# Minibinder mutations against an alphaproteobacterial Transfer Agent protein

A phenylalanine at the end of a helix marks the binding site on our target, a Transfer Agent protein from Alphaproteobacteria. Beside it stretches a largely hydrophobic surface with an aspartate at its edge.

Target: MVNRYRGEVALMVEGRALPMRLTLGALAELEHAFSVESLPALGERFATGQLSSRDIVRILGAGLRGGGGALSDDAVAQLAFDGGLNGAIAAAINLLDATFAPAGQGESPRPPSPPVP

Starting binder, 78 residues: HGKSPSELREEIRMFIYELRFAISPFLHKQGNVPLIRWGLKKLRRRDPEFVPALKKYLERVSDEDLKETLLKILREPN

Predicted structure:
């Protein structure tokens, strides 16, 4: 008996829910965007460096394309995120955390969002 | 000589942790401790390997104010 992990989360833009998923293709995009040769090499970079607003956009863009969208990162940066920057960051958190949250008994397919400040 | 499926899954998992934990210093610089707390507690409830992974990340954090903030959150109940 195998529970399917859902993996799909929403980015809310002007009241619309845009689907996001971290597919293998999306992960490859992130490896490329962060100038690393492989997934394991990235850890040292972030241990000594910092994410930026642009990196949040890269995470969202990779997720949106993995979810079936066609927006470039520049187009994603122009979106009017519900909840502004905090909403965008919360969506990035939810996207990343979907890889850790296999579908379990009793878990809602719509996990709670953080309060909008 | 390729990696086994379980080795690949672990590499992906470690990559995602690195990105995920790196959001914390980004938010900390903006004073957004509530979103840090929300996100880390959410992950702690979903992932039994969260605490060891965060502690390993903290070994590499040089910002003492950030480290103190994250350790305080670790001590809070879920």
């Amino acid at each position: 008996m195998v529970n399917r992990y859902r993996g799909e989360v929403a980015l809310m833009v002007e009241g619309r829910a845009l689907p996001m998923r971290l597919t293998l293709g999306a992960l490859a995009e992130l490896e490329h965007a962060f100038s690393v040769e492989s997934l394991p090499a990235l850890g040292e970079r972030f241990a000594t460096g910092q994410l930026s607003s642009r990196d949040i956009v890269r995470i969202l863009g990779a997720g949106l394309r993995g979810g079936g969208g066609a927006l470039s990162d520049d187009a994603v940066a122009q979106l009017a995120f519900d909840g502004g920057l905090n909403g965008a960051i919360a969506a990035a958190i939810n996207l990343l955390d979907a890889t850790f949250a296999p579908a379990g008994q009793g878990e809602s397919p719509r996990p709670p969002s953080p309060p909008v400040p | 000589h390729g990696k086994s499926p379980s080795e690949l899954r672990e590499e992906i998992r470690m990559f995602i942790y690195e990105l995920r934990f790196a959001i914390s210093p980004f938010l900390h610089k903006q004073g957004n401790v509530p979103l840090i707390r929300w996100g880390l507690k959410k992950l702690r409830r979903r992932d039994p390997e969260f605490v060891p992974a965060l502690k390993k990340y903290l070994e590499r954090v040089s910002d003492e104010d950030l480290k103190e903030t994250l350790l305080k959150i670790l001590r809070e109940p879920n």

The binder lays its first helix across target Leu27, Phe46, Leu51, Leu96 and that phenylalanine, Phe100. Its second helix meets target Ile89, Ile93 and Asp97. All structures and outcomes here are computed predictions, not measurements. Each variant mutates the baseline, the best binder so far, and is compared with it.

## Aspartate in place of Glu11, glycine in place of Glu18

For these first-helix mutations, predicted binding is higher. Glu11 only grazes target Leu39, whereas the shorter aspartate settles against Leu39 and Pro40. Glycine gives up Glu18's packing on target Gly43, perhaps letting the helix sit closer, since binder Leu8, Arg9 and Met14 gain contacts. Neither mutation can be credited alone, and both enter the baseline.

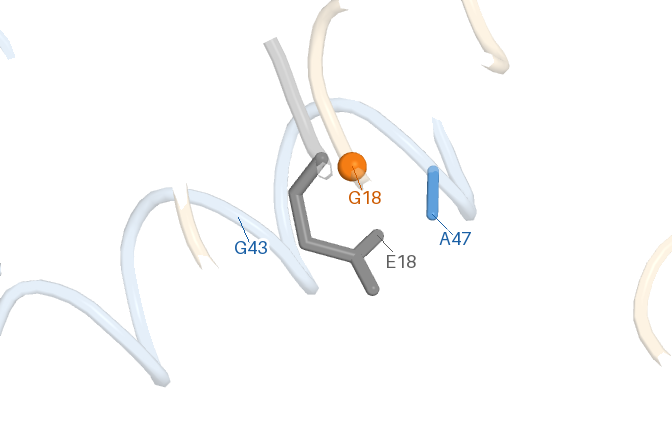
Glycine in place of Glu18 near target Gly43 and Ala47, with the old side chain gray, the new residue orange and the target blue. These views use one predicted model apiece and draw its polar contacts as dashes; the discussion ignores those that don't recur across predictions.

## Serine in place of Arg9

This mutation deserves a look because it impairs modelled binding. From the first helix, Arg9 rests on target Phe100 and hydrogen-bonds to its backbone. Serine seems too short to do either, so arginine stays.

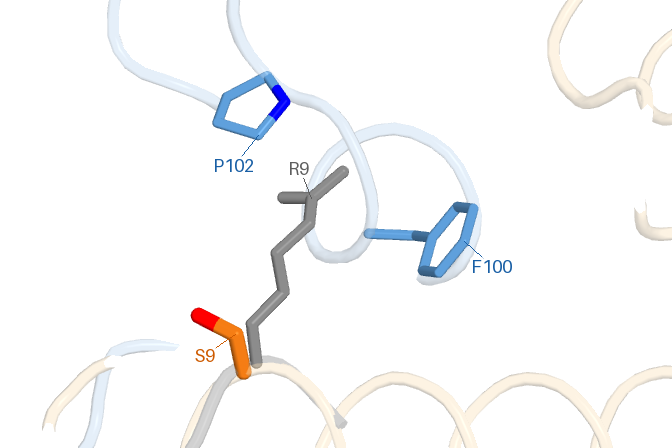
Serine in place of Arg9, near target Phe100 and Pro102.

## Valine in place of Arg46

The prediction for valine here is impaired binding. Arg46, in the second helix, brushes target Ala101, Pro102 and Glu107, while valine only grazes Phe100. Losing a positive charge near acidic target residues may matter, though such light contacts leave the cause uncertain.

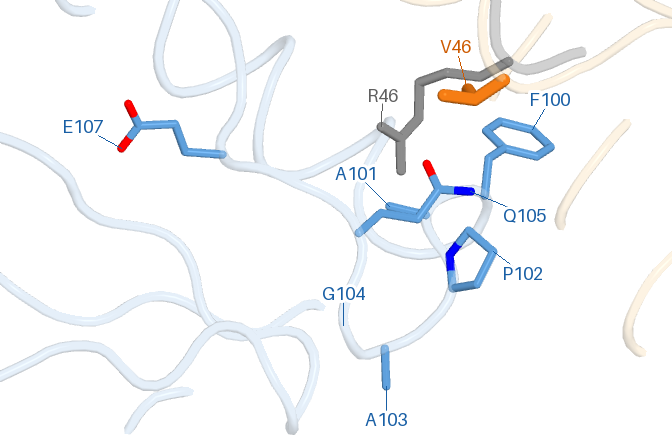
Valine in place of Arg46, near target Phe100, Ala101, Pro102 and Glu107.

## Threonine in place of Met14, valine in place of Ile23, methionine in place of Leu35

Compared with the baseline, this variant shows a large loss of predicted affinity. Threonine still meets target Pro40, and methionine adds target Ala90, but the shorter valine no longer reaches target Ile93. A gap in the central packing is one possible cause.

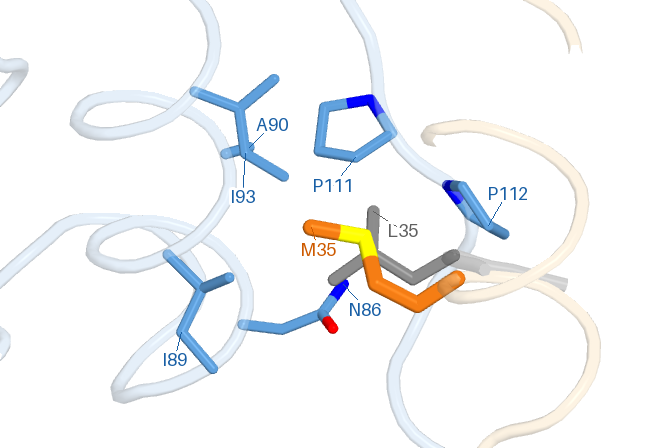
Methionine in place of Leu35, near target Asn86, Ile89 and Ala90.

## Methionine in place of Ile16, glutamate in place of Pro34, tyrosine in place of Trp38

For this combination, computed binding is much lower. Trp38 spreads from the second helix over target Ala90, Ile93 and Pro112, whereas the smaller tyrosine finds no lasting contact. Methionine loses target Thr99, and neither residue at binder position 34 engages steadily. The missing tryptophan ring is a plausible cause, though not an isolated one.

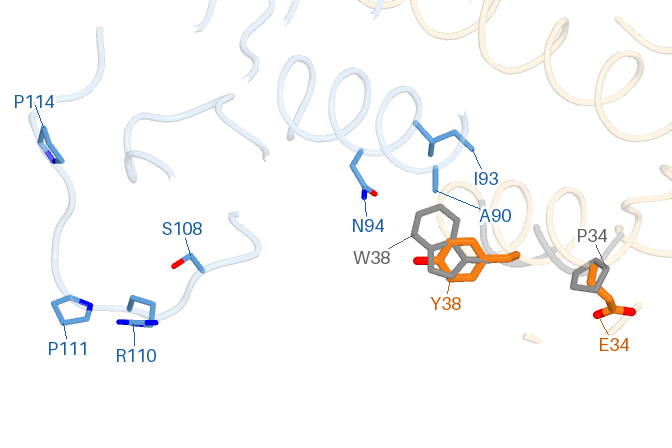
Tyrosine in place of Trp38 and glutamate in place of Pro34, near target Ala90, Ile93 and Pro114.

## Leucine in place of Lys29

This mutation merits attention because it severely impairs predicted binding. Lys29, late in the first helix, only skims target Gln50, yet with leucine the binder cannot be placed reliably. The contacts do not explain so large an effect.

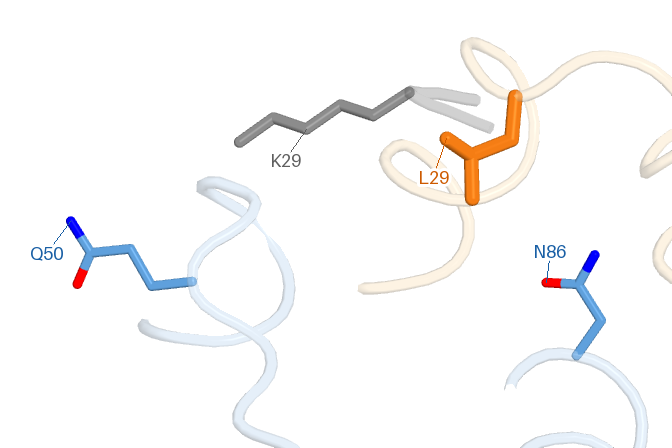
Leucine in place of Lys29, near target Gln50 and Asn86.

## Methionine in place of Ala22, histidine in place of Lys29, threonine in place of Gln30

Modelling these mutations gives greatly impaired binding and no dependable pose. Ala22 nestles against target Phe46 and Leu51, where methionine may not fit. Lys29 and Gln30 touch the target only lightly, but binder position 29 is itself sensitive, so the cause remains open.

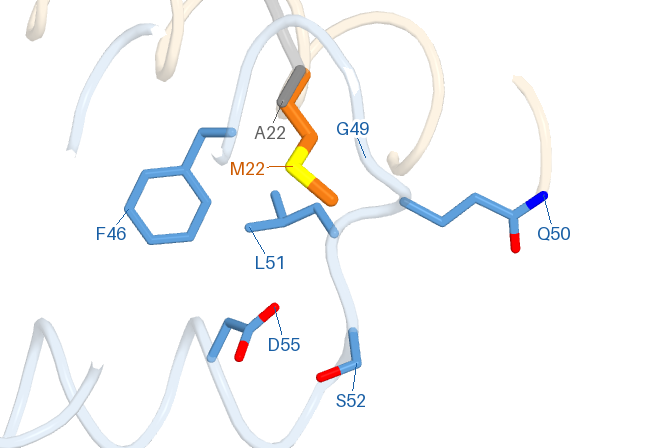
Methionine in place of Ala22, overlaid on the earlier pose near target Phe46 and Leu51.

## Methionine in place of Ile16, tyrosine in place of Asn32, threonine in place of Trp38

Against the baseline, this binder loses much of its expected affinity, and its placement is uncertain. In the baseline, Ile16 meets target Leu96, Thr99 and Phe100, the loop residue Asn32 hydrogen-bonds to target Asn86, and Trp38 covers target Ile93. Disturbing these regions together may remove too much support.

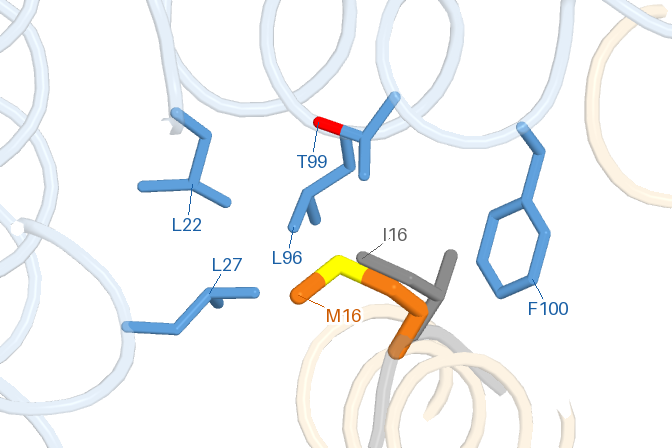
Methionine in place of Ile16, near target Leu96, Thr99 and Phe100.

## Tyrosine in place of Ile12

For tyrosine here, predicted binding is far lower. Ile12 contacts target Leu27 and Phe100, and tyrosine adds Leu39 and Thr99. However, its first-helix neighbors Leu8, Arg9 and Ile16 all lose contacts, suggesting that the bulky ring props the helix away.

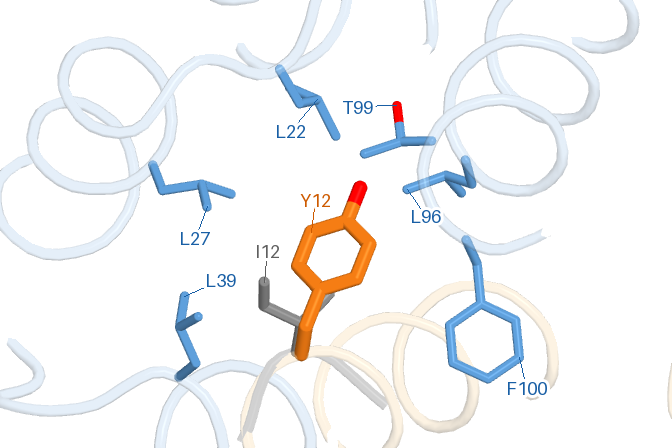
Tyrosine in place of Ile12, near target Leu27, Leu39, Thr99 and Phe100.

## Serine in place of Phe15, valine in place of both Ala22 and Leu35

This set is instructive because it sharply weakens modelled binding, leaving no trustworthy pose. Phe15 fills a hydrophobic patch formed by target Leu27, Leu39, Leu42, Phe46 and Leu96. Small, polar serine probably cannot cover it, although either valine may also contribute.

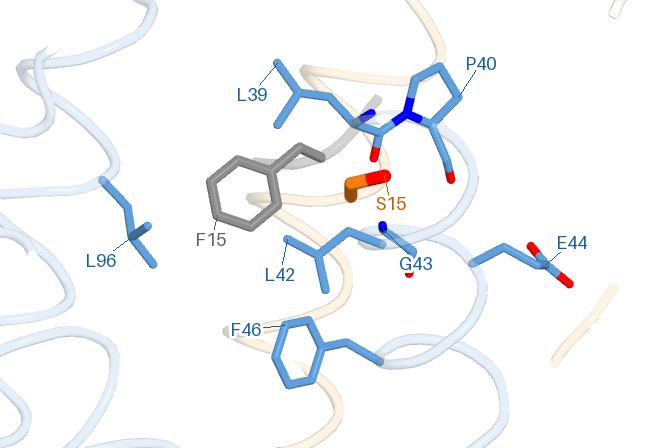
Serine in place of Phe15, overlaid on the earlier pose near target Leu39, Leu42 and Phe46.

## Threonine in place of Lys42

The computed result for threonine is much weaker binding. Lys42 forms a salt bridge from the second helix to target Asp97, which threonine merely brushes. New contacts with the target's tail do not compensate. Lysine's reach, its charge or both may matter.

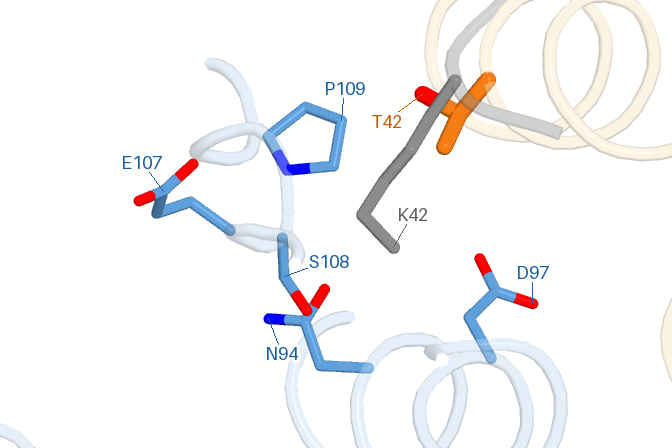
Threonine in place of Lys42, near target Asn94, Asp97 and Pro109.

## Leucine in place of Arg20, lysine in place of both Pro52 and Arg60

Relative to the baseline, this variant shows essentially no change in predicted affinity. Leucine forfeits Arg20's salt bridge to target Asp97, while binder Phe26 and Leu35 gain packing that may offset it. In the third helix, Lys60 preserves the salt bridge to target Glu44, and position 52 still makes no steady contact. The baseline stands.

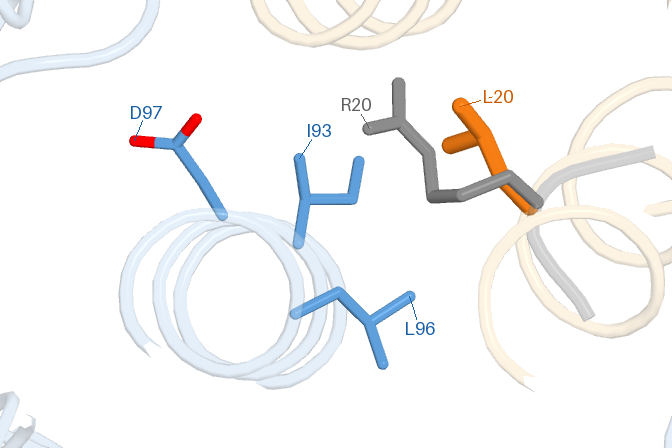
Leucine in place of Arg20, near target Ile93, Leu96 and Asp97.

## Glutamate in place of Leu27, serine in place of Arg46

For this pair, expected binding is much lower, with no reliable arrangement of the complex. Binder Leu27 lies against target Ile89, a hydrophobic partner probably ill suited to charged glutamate. Removing Arg46 and its light contacts with the target's loop may add to the loss.

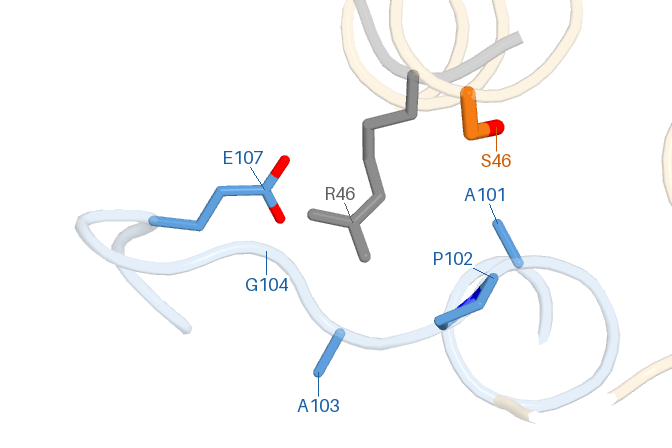
Serine in place of Arg46, overlaid on the earlier pose near target Ala101, Pro102 and Glu107.

## Alanine in place of Asp47

This mutation is worth examining because it greatly impairs predicted binding. Asp47 only grazes target Phe100, yet the alanine variant has no convincing pose. The contacts do not account for this; aspartate might help shape the binder loop it occupies.

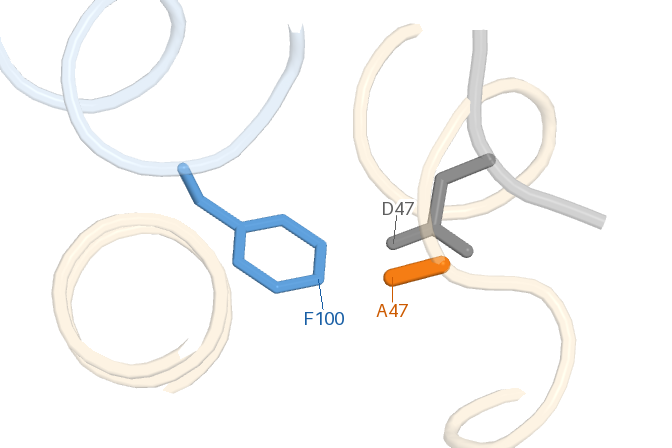
Alanine in place of Asp47, overlaid on the earlier pose near target Phe100.

## Methionine in place of Leu19, isoleucine in place of Arg20

Modelling this pair gives roughly unaltered binding. Methionine keeps target Phe46, Ile59 and Leu96 but loses Leu51. Isoleucine trades the salt bridge with target Asp97 for packing against Ile93. Gains and losses appear to cancel, and neither mutation is kept.

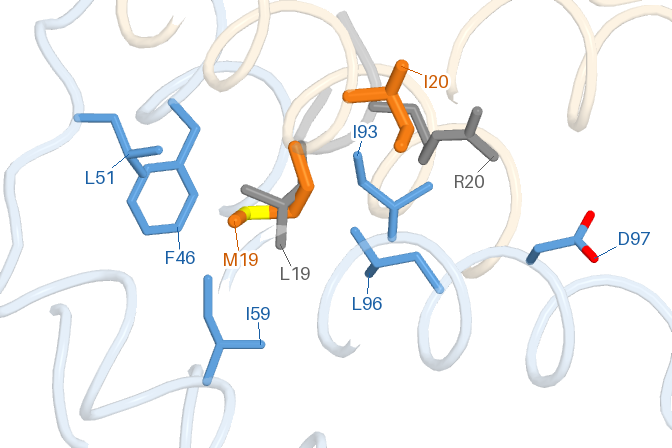
Methionine in place of Leu19 and isoleucine in place of Arg20, near target Phe46, Ile93 and Leu96.

## Alanine in place of Arg20

Compared with the baseline, the binder carrying alanine gains predicted affinity. Alanine scarcely reaches target Leu96, and the salt bridges from binder Arg20 and Lys42 to target Asp97 disappear. Meanwhile, binder Phe26 picks up target Ile56 and Leu85, and binder Leu35 picks up target Ala90. Removing arginine may let the surrounding surfaces settle together. Ala20 joins the baseline.

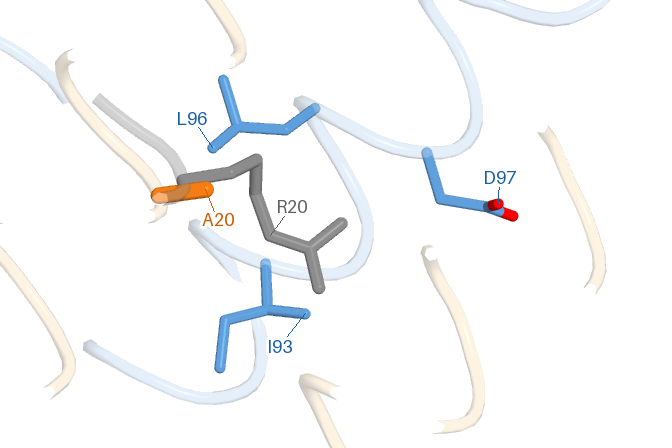
Alanine in place of Arg20, near target Ile93, Leu96 and Asp97.

## Methionine in place of Ile16, valine in place of Leu19, phenylalanine in place of Ala20

For these first-helix mutations, computed binding is higher. Methionine lets go of target Thr99 and valine of target Leu51, but both retain their other hydrophobic partners. Phenylalanine makes no lasting contact. The benefit may be indirect, as binder Ile12 gains target Thr99 and Phe100, and binder Phe21 gains target Ala47. All three carry forward, with no individual credit.

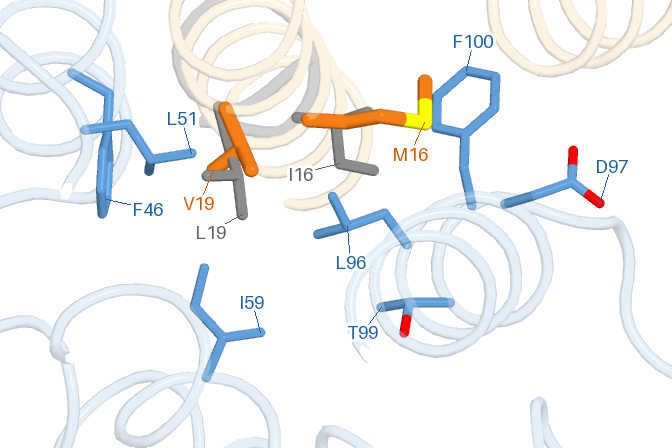
Valine in place of Leu19 and methionine in place of Ile16, near target Phe46, Ile59, Leu96 and Phe100.

## Alanine in place of Val19, serine in place of Ala22, tyrosine in place of Trp38

This combination repays study because it strongly impairs modelled binding. Alanine loses target Ile59, serine adds a hydrogen bond to the backbone of target Phe46, and tyrosine leaves target Ala90 while reaching Pro115 and hydrogen-bonding to Asn94. The new polar bonds apparently cannot make up for the hydrophobic packing given up.

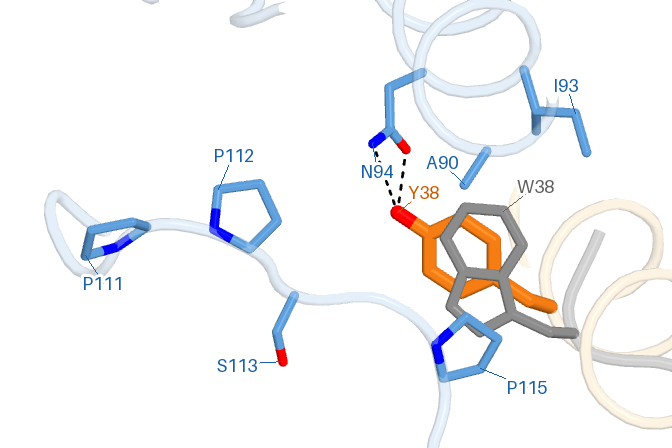
Tyrosine in place of Trp38, near target Ile93, Asn94 and Pro115.

## What the target wants from a binder

The best design carries Asp11, Met16, Gly18, Val19 and Phe20. It is predicted to bind far better than the start, through a confidently modelled interface.

Final binder: HGKSPSELREDIRMFMYGVFFAISPFLHKQGNVPLIRWGLKKLRRRDPEFVPALKKYLERVSDEDLKETLLKILREPN

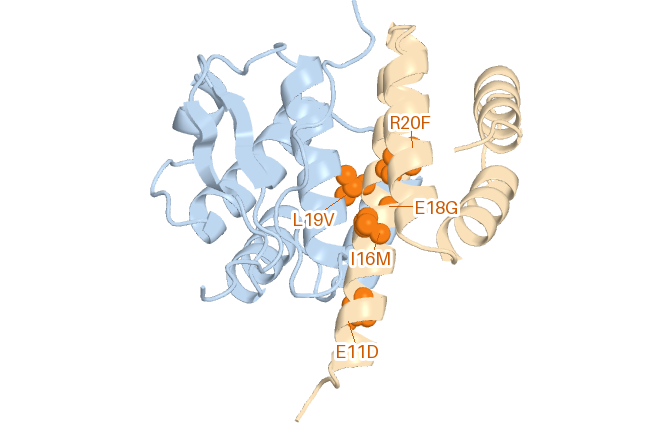
The final complex, with the target pale blue, the binder pale orange and side chains that differ from the start as orange spheres.

The predictions favor a hydrophobic face on the binder's first helix. Aromatic Phe15 anchors it among the target's leucines, Ile12 and Met16 meet target Phe100, and Val19 and small Ala22 meet target Phe46. Binder Ile23, Phe26 and Leu27 extend this face to target Ile89. On the second helix, the predictions favor keeping Leu35 and the broad ring of Trp38. Most of these preferences rest on contacts and combined mutations.

Around this core, single mutations support long, basic side chains at binder positions 9, 29, 42 and 46, and aspartate at 47. The smaller Asp11 and Gly18 are favored as a pair. Binder position 20 needs no salt bridge and accepts nonpolar residues of very different sizes.

The predictions argue against trading those supported charges for neutral residues and against bulky tyrosine at binder position 12. Less certainly, they also disfavor enlarging Ala22, shrinking Trp38 or putting polar side chains into the hydrophobic face.